A binder for this site on protein adenylyltransferase had to cover greasy side chains and exposed backbone while also accommodating a number of carboxylates. Burying nonpolar surface is generally favorable, but burying a charge or a backbone polar group without a partner is costly, so both kinds of chemistry had to be served at once.

Target sequence: MLTKKEIINLLKKELPYLKAIFGVKRIGLFGSFSKGIQREDSDVDIIVEFEKPIGLKFVELADYIENLLGRKIDILTPAGIKTIRIRKVAEDIEKSIIYV

Starting design, an 85-residue minibinder with three helices: QKYSKEEERIRRYKEIIARLIFRKLRKAEKSKDKEEALRIINKAIVFLEDIIEDIEEGGDDIAPEILKYTRELLKKVKRILEELQ

A model of the two together, with the target as the first chain:
Amino acid sequence: MLTKKEIINLLKKELPYLKAIFGVKRIGLFGSFSKGIQREDSDVDIIVEFEKPIGLKFVELADYIENLLGRKIDILTPAGIKTIRIRKVAEDIEKSIIYV
Amino acid sequence: QKYSKEEERIRRYKEIIARLIFRKLRKAEKSKDKEEALRIINKAIVFLEDIIEDIEEGGDDIAPEILKYTRELLKKVKRILEELQ
């Protein structure tokens, strides 16, 4: 089963490329993988922060990370998380964030 | 041919967005836990809002077509959220 440590290692290895090609400032995990409670069918929850808006490349980044991890993902930004109307959901996500 | 390449780009972006969103919608529909369904739907909404805001900031020629599609999906997902609450 894919683990938190394996995902972090893959993202660290790719970070120079992600910064150069997609303008990534920081990337990390949240949710079940960050907490170590993931299941075999759990999506990998990715948080990404950009230096500046990247437009349609954001869609390409989501696809790229899914291929990199070989696993379905959710992808959000810190700014997007702050727009979540249900405060309990937003707070749970924010508490679990781990940046690589 | 330029027009063919742009049409392929539009189809590709729509396919990726649709795959990511409908996968989440199916997972939320099958969930036995209302709080889990709300979490899934909220993440889908944030993803759509994030990409709309980013695309609006860009100057890509195909952005209007992608925005139209994405906004329609967002409206549908927001309606699902209202029904769950």

All structures here were computed, and every gain, loss or tie is likewise an estimate rather than a measurement. Each mutant was built on the running best and compared with it. Substituted positions always belong to the binder.

## Mutant 1: position 12

The first substitution was R to Q at position 12, in helix 1, where the arginine had no lasting contact with the target. The computed call was that binding stayed about flat. The glutamine did not engage the target either, so the lost charge had probably contributed little. The starting design remained the running best.

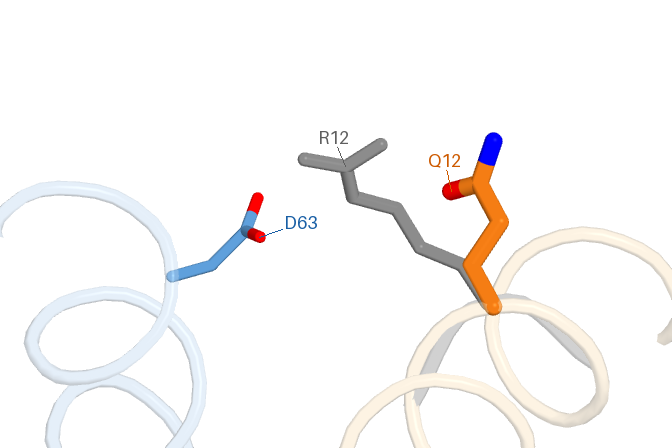
R to Q at position 12 near target D63, with the old side chain gray, the new one orange and the target's residues blue. These views use one predicted model apiece and draw its polar contacts as dashes; only those that persist from model to model count as bonds in the text.

## Mutant 2: position 35

E to Y at position 35, in helix 2, replaced a glutamate that only grazed target K88. Placed in the running best, it left predicted binding about where it was. The tyrosine lay against target K88 and V89 and hydrogen-bonded to D92. These new contacts brought no evident benefit, perhaps because they were peripheral, and the substitution was not kept.

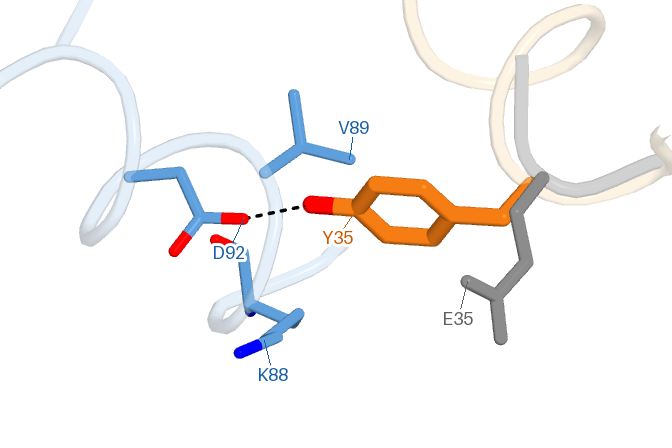
E to Y at position 35, with target K88, V89 and D92.

## Mutant 3: positions 19, 35 and 57

This mutant combined R to M at position 19, E to K at position 35 and E to D at position 57. In helix 1, R19 had formed salt bridges with target D63 and E66. In helix 2, E35 had brushed target K88, and E57 had rested on target P53.

Versus the running best, the mutant was predicted to bind far worse. M19 scarcely reached target E66, K35 made no regular contact, and D57 stayed on P53. Losing the arginine's charge pairing was the likeliest cause, although no substitution was tested alone. All were discarded.

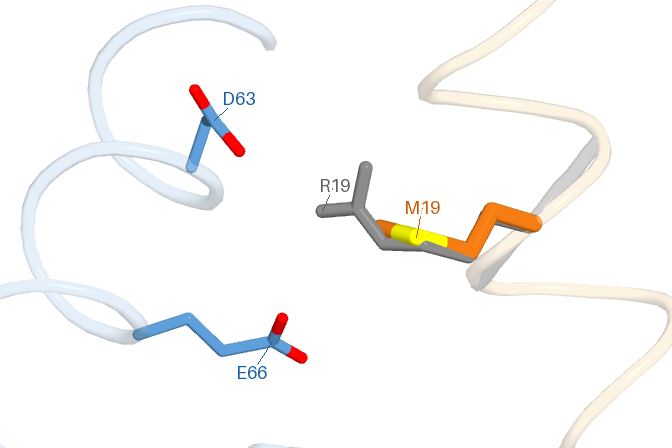
R to M at position 19, with target D63 and E66.

## Mutant 4: position 49

E to Y at position 49, in helix 2, removed a glutamate that hydrogen-bonded to target T83. Predicted binding strength seemed level with the running best. The tyrosine only skimmed T83, while binder D50 gained a hydrogen bond to the backbone of target G80. Either the original bond was worth little or the new one offset it. The tyrosine was not kept.

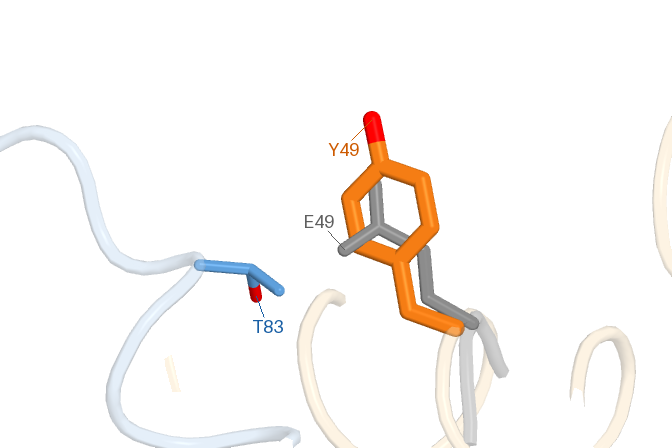
E to Y at position 49, with target T83.

## Mutant 5: position 47

F to V at position 47 shrank a helix 2 side chain that sat against I75, in a target strand. Following this substitution, the modelled complex showed severely impaired binding. The valine hardly reached target I75 and L76. Neighbors lost packing too: binder K43 against target D74, D50 against F58, and I51 against V59. The ring apparently filled space that valine could not, helping to seat this stretch of helix. F47 stayed.

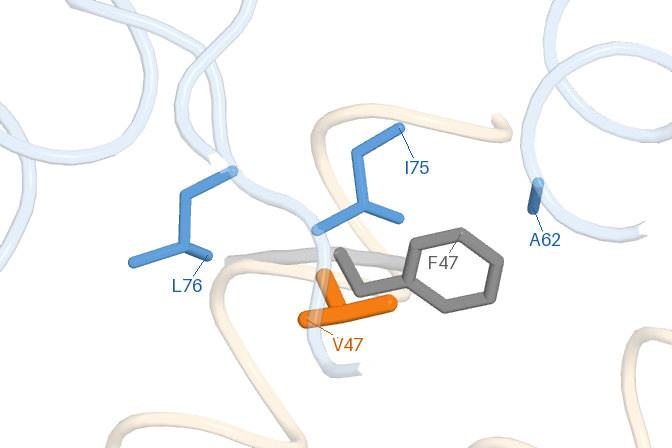
F to V at position 47, with target A62, I75 and L76.

## Mutant 6: position 13

Y to W at position 13, in helix 1, replaced a tyrosine that lay across L56, V59 and E60 of a target helix and hydrogen-bonded to E60. Here the prediction was that binding went sharply down. Tryptophan kept L56 and V59 but lost E60 altogether, and binder K43 no longer packed against target D74. Tyrosine probably suited this spot by offering a ring to the aliphatic residues and a hydroxyl to the acid, a pairing the bulkier indole did not reproduce. Y13 stayed.

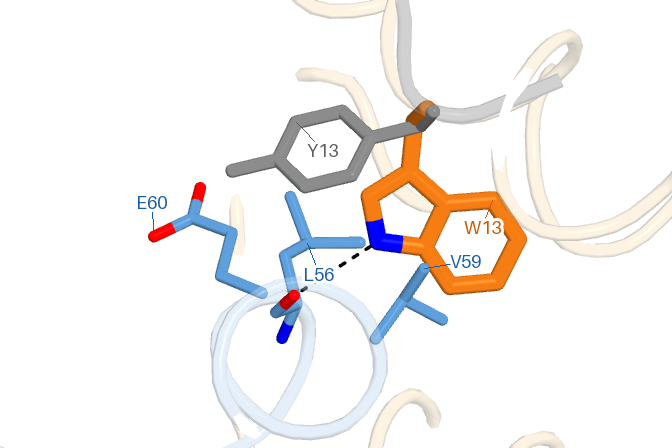
Y to W at position 13, with target L56, V59 and E60.

## Mutant 7: position 23

R to N at position 23, in helix 1, removed an arginine that formed a salt bridge with target E66, leaned on K72 and hydrogen-bonded to the backbone of I73. The substitution shifted predicted binding favorably.

The asparagine retained only the K72 contact, but neighboring binder K24 gained a salt bridge with target D43. A shorter, neutral side chain may have eased repulsion from K72 and let K24 settle among the acids, while binder R19 was still available to pair with E66. This mutant became the running best.

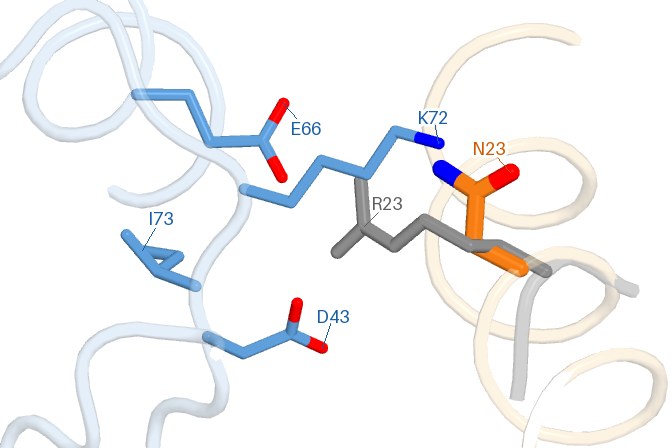
R to N at position 23, with target D43, E66, K72 and I73.

## Mutant 8: position 38

L to K at position 38, in helix 2, replaced a leucine that touched I86 in a target loop. The mutant was predicted to bind much more weakly than the running best. The lysine made no persistent target contact, and binder K43 lost target F30, although F47 picked up F58. A charged side chain was probably a poor partner for isoleucine, and it may also have disturbed the binder's own packing. L38 stayed.

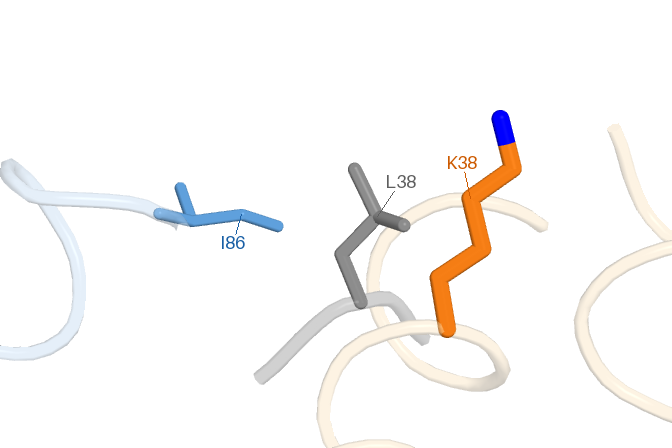
L to K at position 38, with target I86.

## Mutant 9: position 46

V to A at position 46 trimmed a helix 2 residue that sat against target L76, G80 and I84. Computed binding strength came out higher than for the running best.

Alanine still touched L76 and I84. Nearby, binder N42 gained contact with target I86, K43 traded L76 for I93, and D50 added a hydrogen bond to the backbone of G80. The smaller side chain plausibly let the helix settle more snugly, and alanine also favors helices more than valine does. The substitution joined N23 in the running best.

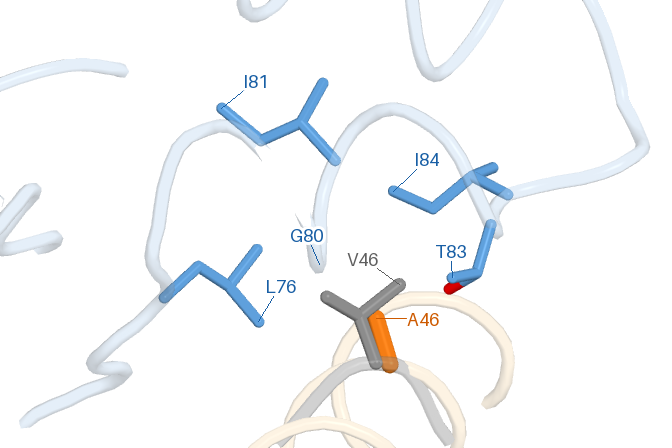
V to A at position 46, with target L76, G80, I81, T83 and I84.

## Mutant 10: position 78

K to E at position 78 reversed a charge in helix 3 that had no regular partner on the target. The modelled complex showed essentially unchanged binding. E78 met target R85 in a salt bridge, binder N42 hydrogen-bonded to the R85 backbone, and L38 and F47 picked up target I86 and F58, respectively. Why these additions did not help was unclear, though exposed ion pairs often yield little in water. The substitution was dropped.

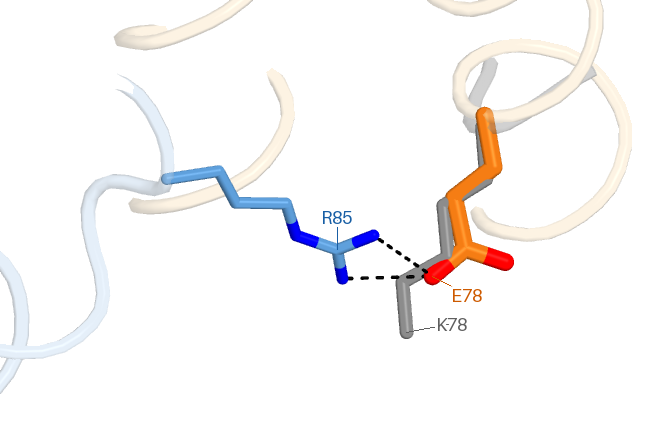
K to E at position 78, with target R85.

## Mutant 11: positions 24, 49 and 51

This mutant combined K to R at position 24, E to H at position 49 and I to Q at position 51. In helix 1, K24 had paired with target D43 and D74 and hydrogen-bonded to the I73 backbone. In helix 2, E49 had hydrogen-bonded to target T83, and I51 had rested on target F58.

The computed call was that binding went down. R24 preserved the lysine's interactions, H49 touched T83 without the hydrogen bond, and Q51 stayed by F58 while bonding to the G55 backbone. Elsewhere, binder Y13 lost target E60 and I55 lost L56, though F47 and D54 gained packing. A polar amide at 51 may have unsettled the hydrophobic patch, but the cause was not isolated. None was kept.

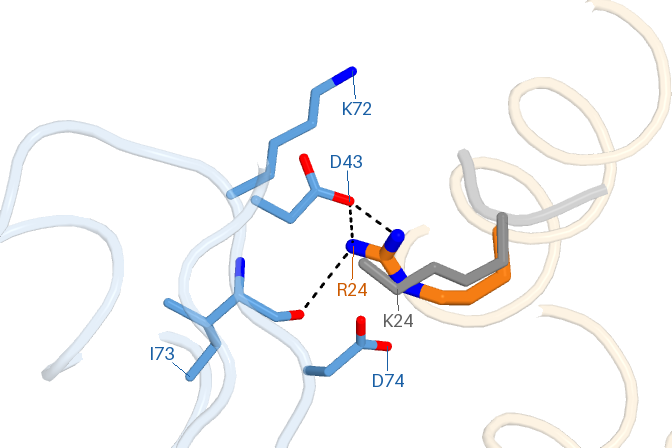
K to R at position 24, with target D43, K72, I73 and D74.

## Mutant 12: positions 42, 54 and 57

The substitutions, all in helix 2, were N to S at position 42, D to Q at position 54 and E to I at position 57. N42 had touched target I84 and I86. D54 had lain against target P53 and F58, hydrogen-bonding to the backbone of I54 and G55, and E57 had contacted P53.

Together they moved predicted binding in the favorable direction. S42 only brushed target I84, I86 and V89. Q54 spread over F50, P53, G55 and F58, keeping the bond to I54, and I57 sat on P53. Binder E36 gained a salt bridge with target R39, L38 and F47 gained target I86 and F58, respectively, and E49 lost its hydrogen bond to T83. Removing acids beside a largely nonpolar loop may have lowered the cost of shedding water, but no single substitution could be credited. All three entered the running best.

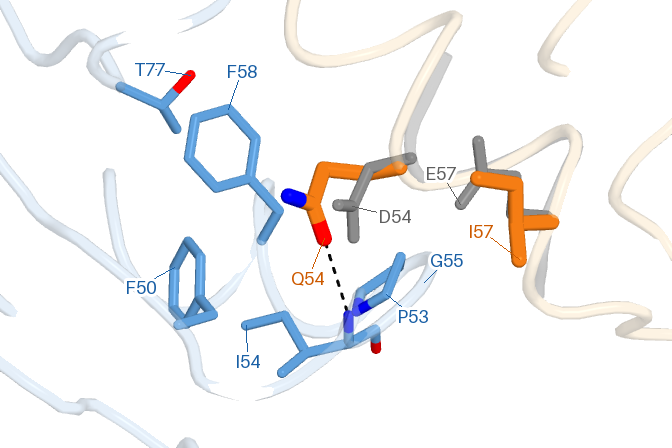
D to Q at position 54 and E to I at position 57, with target F50, P53, I54, G55, F58 and T77.

## Mutant 13: position 3

Y to I at position 3 altered the start of helix 1, where the tyrosine stood clear of the target. The mutant was predicted to bind about as well as the running best. Isoleucine also stayed clear, and a new contact between binder I55 and target G55 made no evident difference. The position was probably too remote to matter, and Y3 was retained.

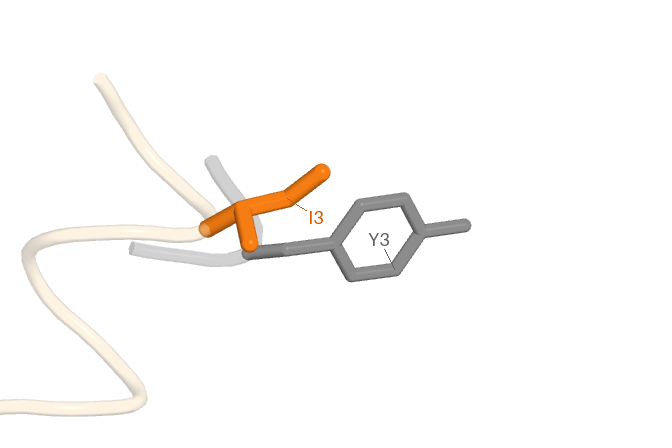
Y to I at position 3, with no target residue near enough to be drawn.

## Mutant 14: positions 43, 50 and 66

This mutant combined K to W at position 43, D to Y at position 50 and I to L at position 66. In helix 2, K43 had formed salt bridges with target D45 and D74 and touched F30 and I93. D50 had lain against target F58 and T77, hydrogen-bonding to the T77 side chain and the backbone of T77 and G80. In helix 3, I66 had touched target L56.

Predicted binding strength fell far below that of the running best. W43 contacted D74 and L76 without salt bridges, Y50 contacted F58 and T77 without hydrogen bonds, and L66 kept L56. Binder A46 lost target L76 and G80, and F47 lost A62, although Q54 gained a bond to the G55 backbone. The bulky rings probably left polar groups unpaired and pushed the helix away, but their shares could not be separated. All were discarded.

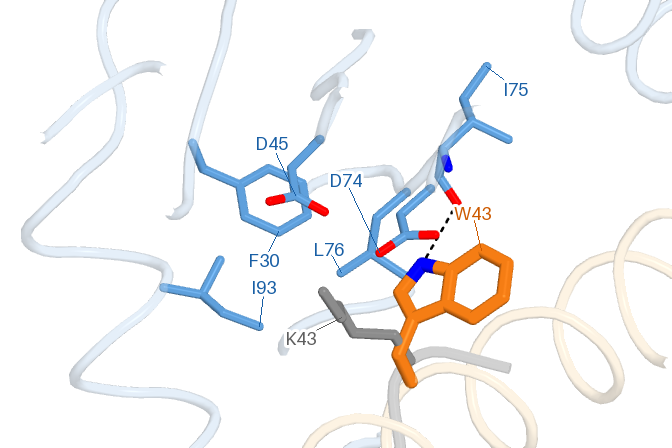
K to W at position 43, with target F30, D45, D74, I75, L76 and I93.

## Mutant 15: position 39

R to Y at position 39, in helix 2, replaced an arginine that leaned on target V89. Following the substitution, the complex showed about the same computed binding. The tyrosine reached both V89 and I93, but binder K43 gave up I93, so the contact may simply have changed hands. The arginine was kept.

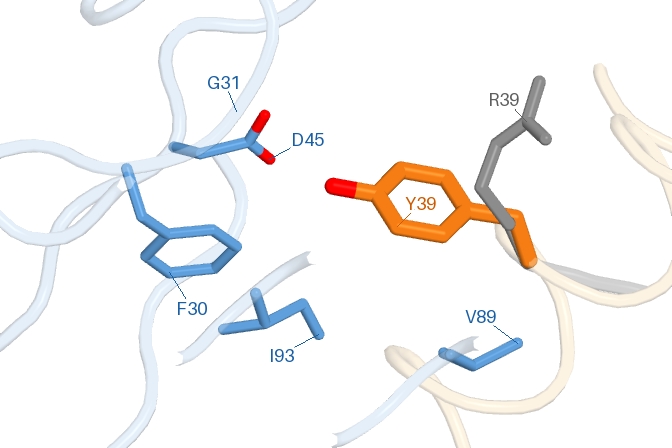
R to Y at position 39, with target F30, G31, D45, V89 and I93.

## Mutant 16: position 55

I to A at position 55, in helix 2, shortened a side chain resting on target L56. The call for predicted binding was roughly flat. Alanine only grazed L56, and binder Q54 lost target F50 while gaining a hydrogen bond to the G55 backbone. Binder Y13, D60, I62 and I66 also covered L56, which may have made the isoleucine dispensable. The substitution was not carried forward.

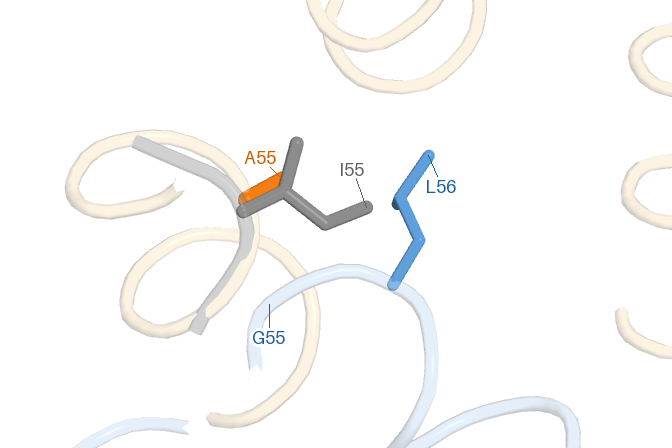
I to A at position 55, with target G55 and L56.

## What the predictions favored

The best design overall was mutant 12, carrying N23, S42, A46, Q54 and I57. It was predicted to bind far better than the starting design, and its interface was modelled with confidence.

Final sequence: QKYSKEEERIRRYKEIIARLIFNKLRKAEKSKDKEEALRIISKAIAFLEDIIEQIEIGGDDIAPEILKYTRELLKKVKRILEELQ

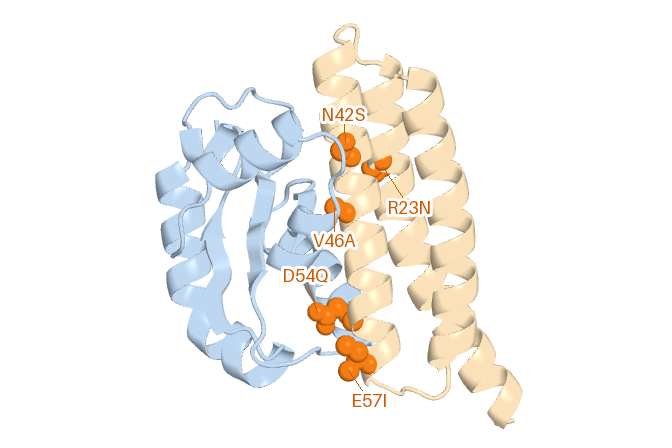
The final complex, with the target pale blue, the binder pale orange and the side chains that differ from the start as orange spheres.

On the nonpolar surface, the predictions favored a large ring at binder position 47 against target F58, A62 and I75, and a tyrosine at 13 spanning L56, V59 and E60. They preferred leucine to lysine at 38, beside target I86, and alanine to valine at 46, beside L76 and I84.

On the polar surface, they favored a short, neutral residue at 23, next to target K72. Evidence from combined substitutions and modelled contacts also supported positive charges at 19, facing target D63 and E66, at 24, facing D43 and D74, and at 43, facing D45 and D74. Similarly indirect evidence supported an aspartate at 50 to hydrogen-bond with target T77 and G80, a nonpolar residue at 51, and uncharged residues at 54 and 57 around target P53.

The changes to avoid, by these estimates, were shrinking the ring at 47, enlarging the one at 13, putting lysine at 38 and, less certainly, exchanging the paired charges at 19, 43 and 50 for greasy or aromatic side chains. Extra contacts from positions 35, 39 and 78 brought no clear predicted gain.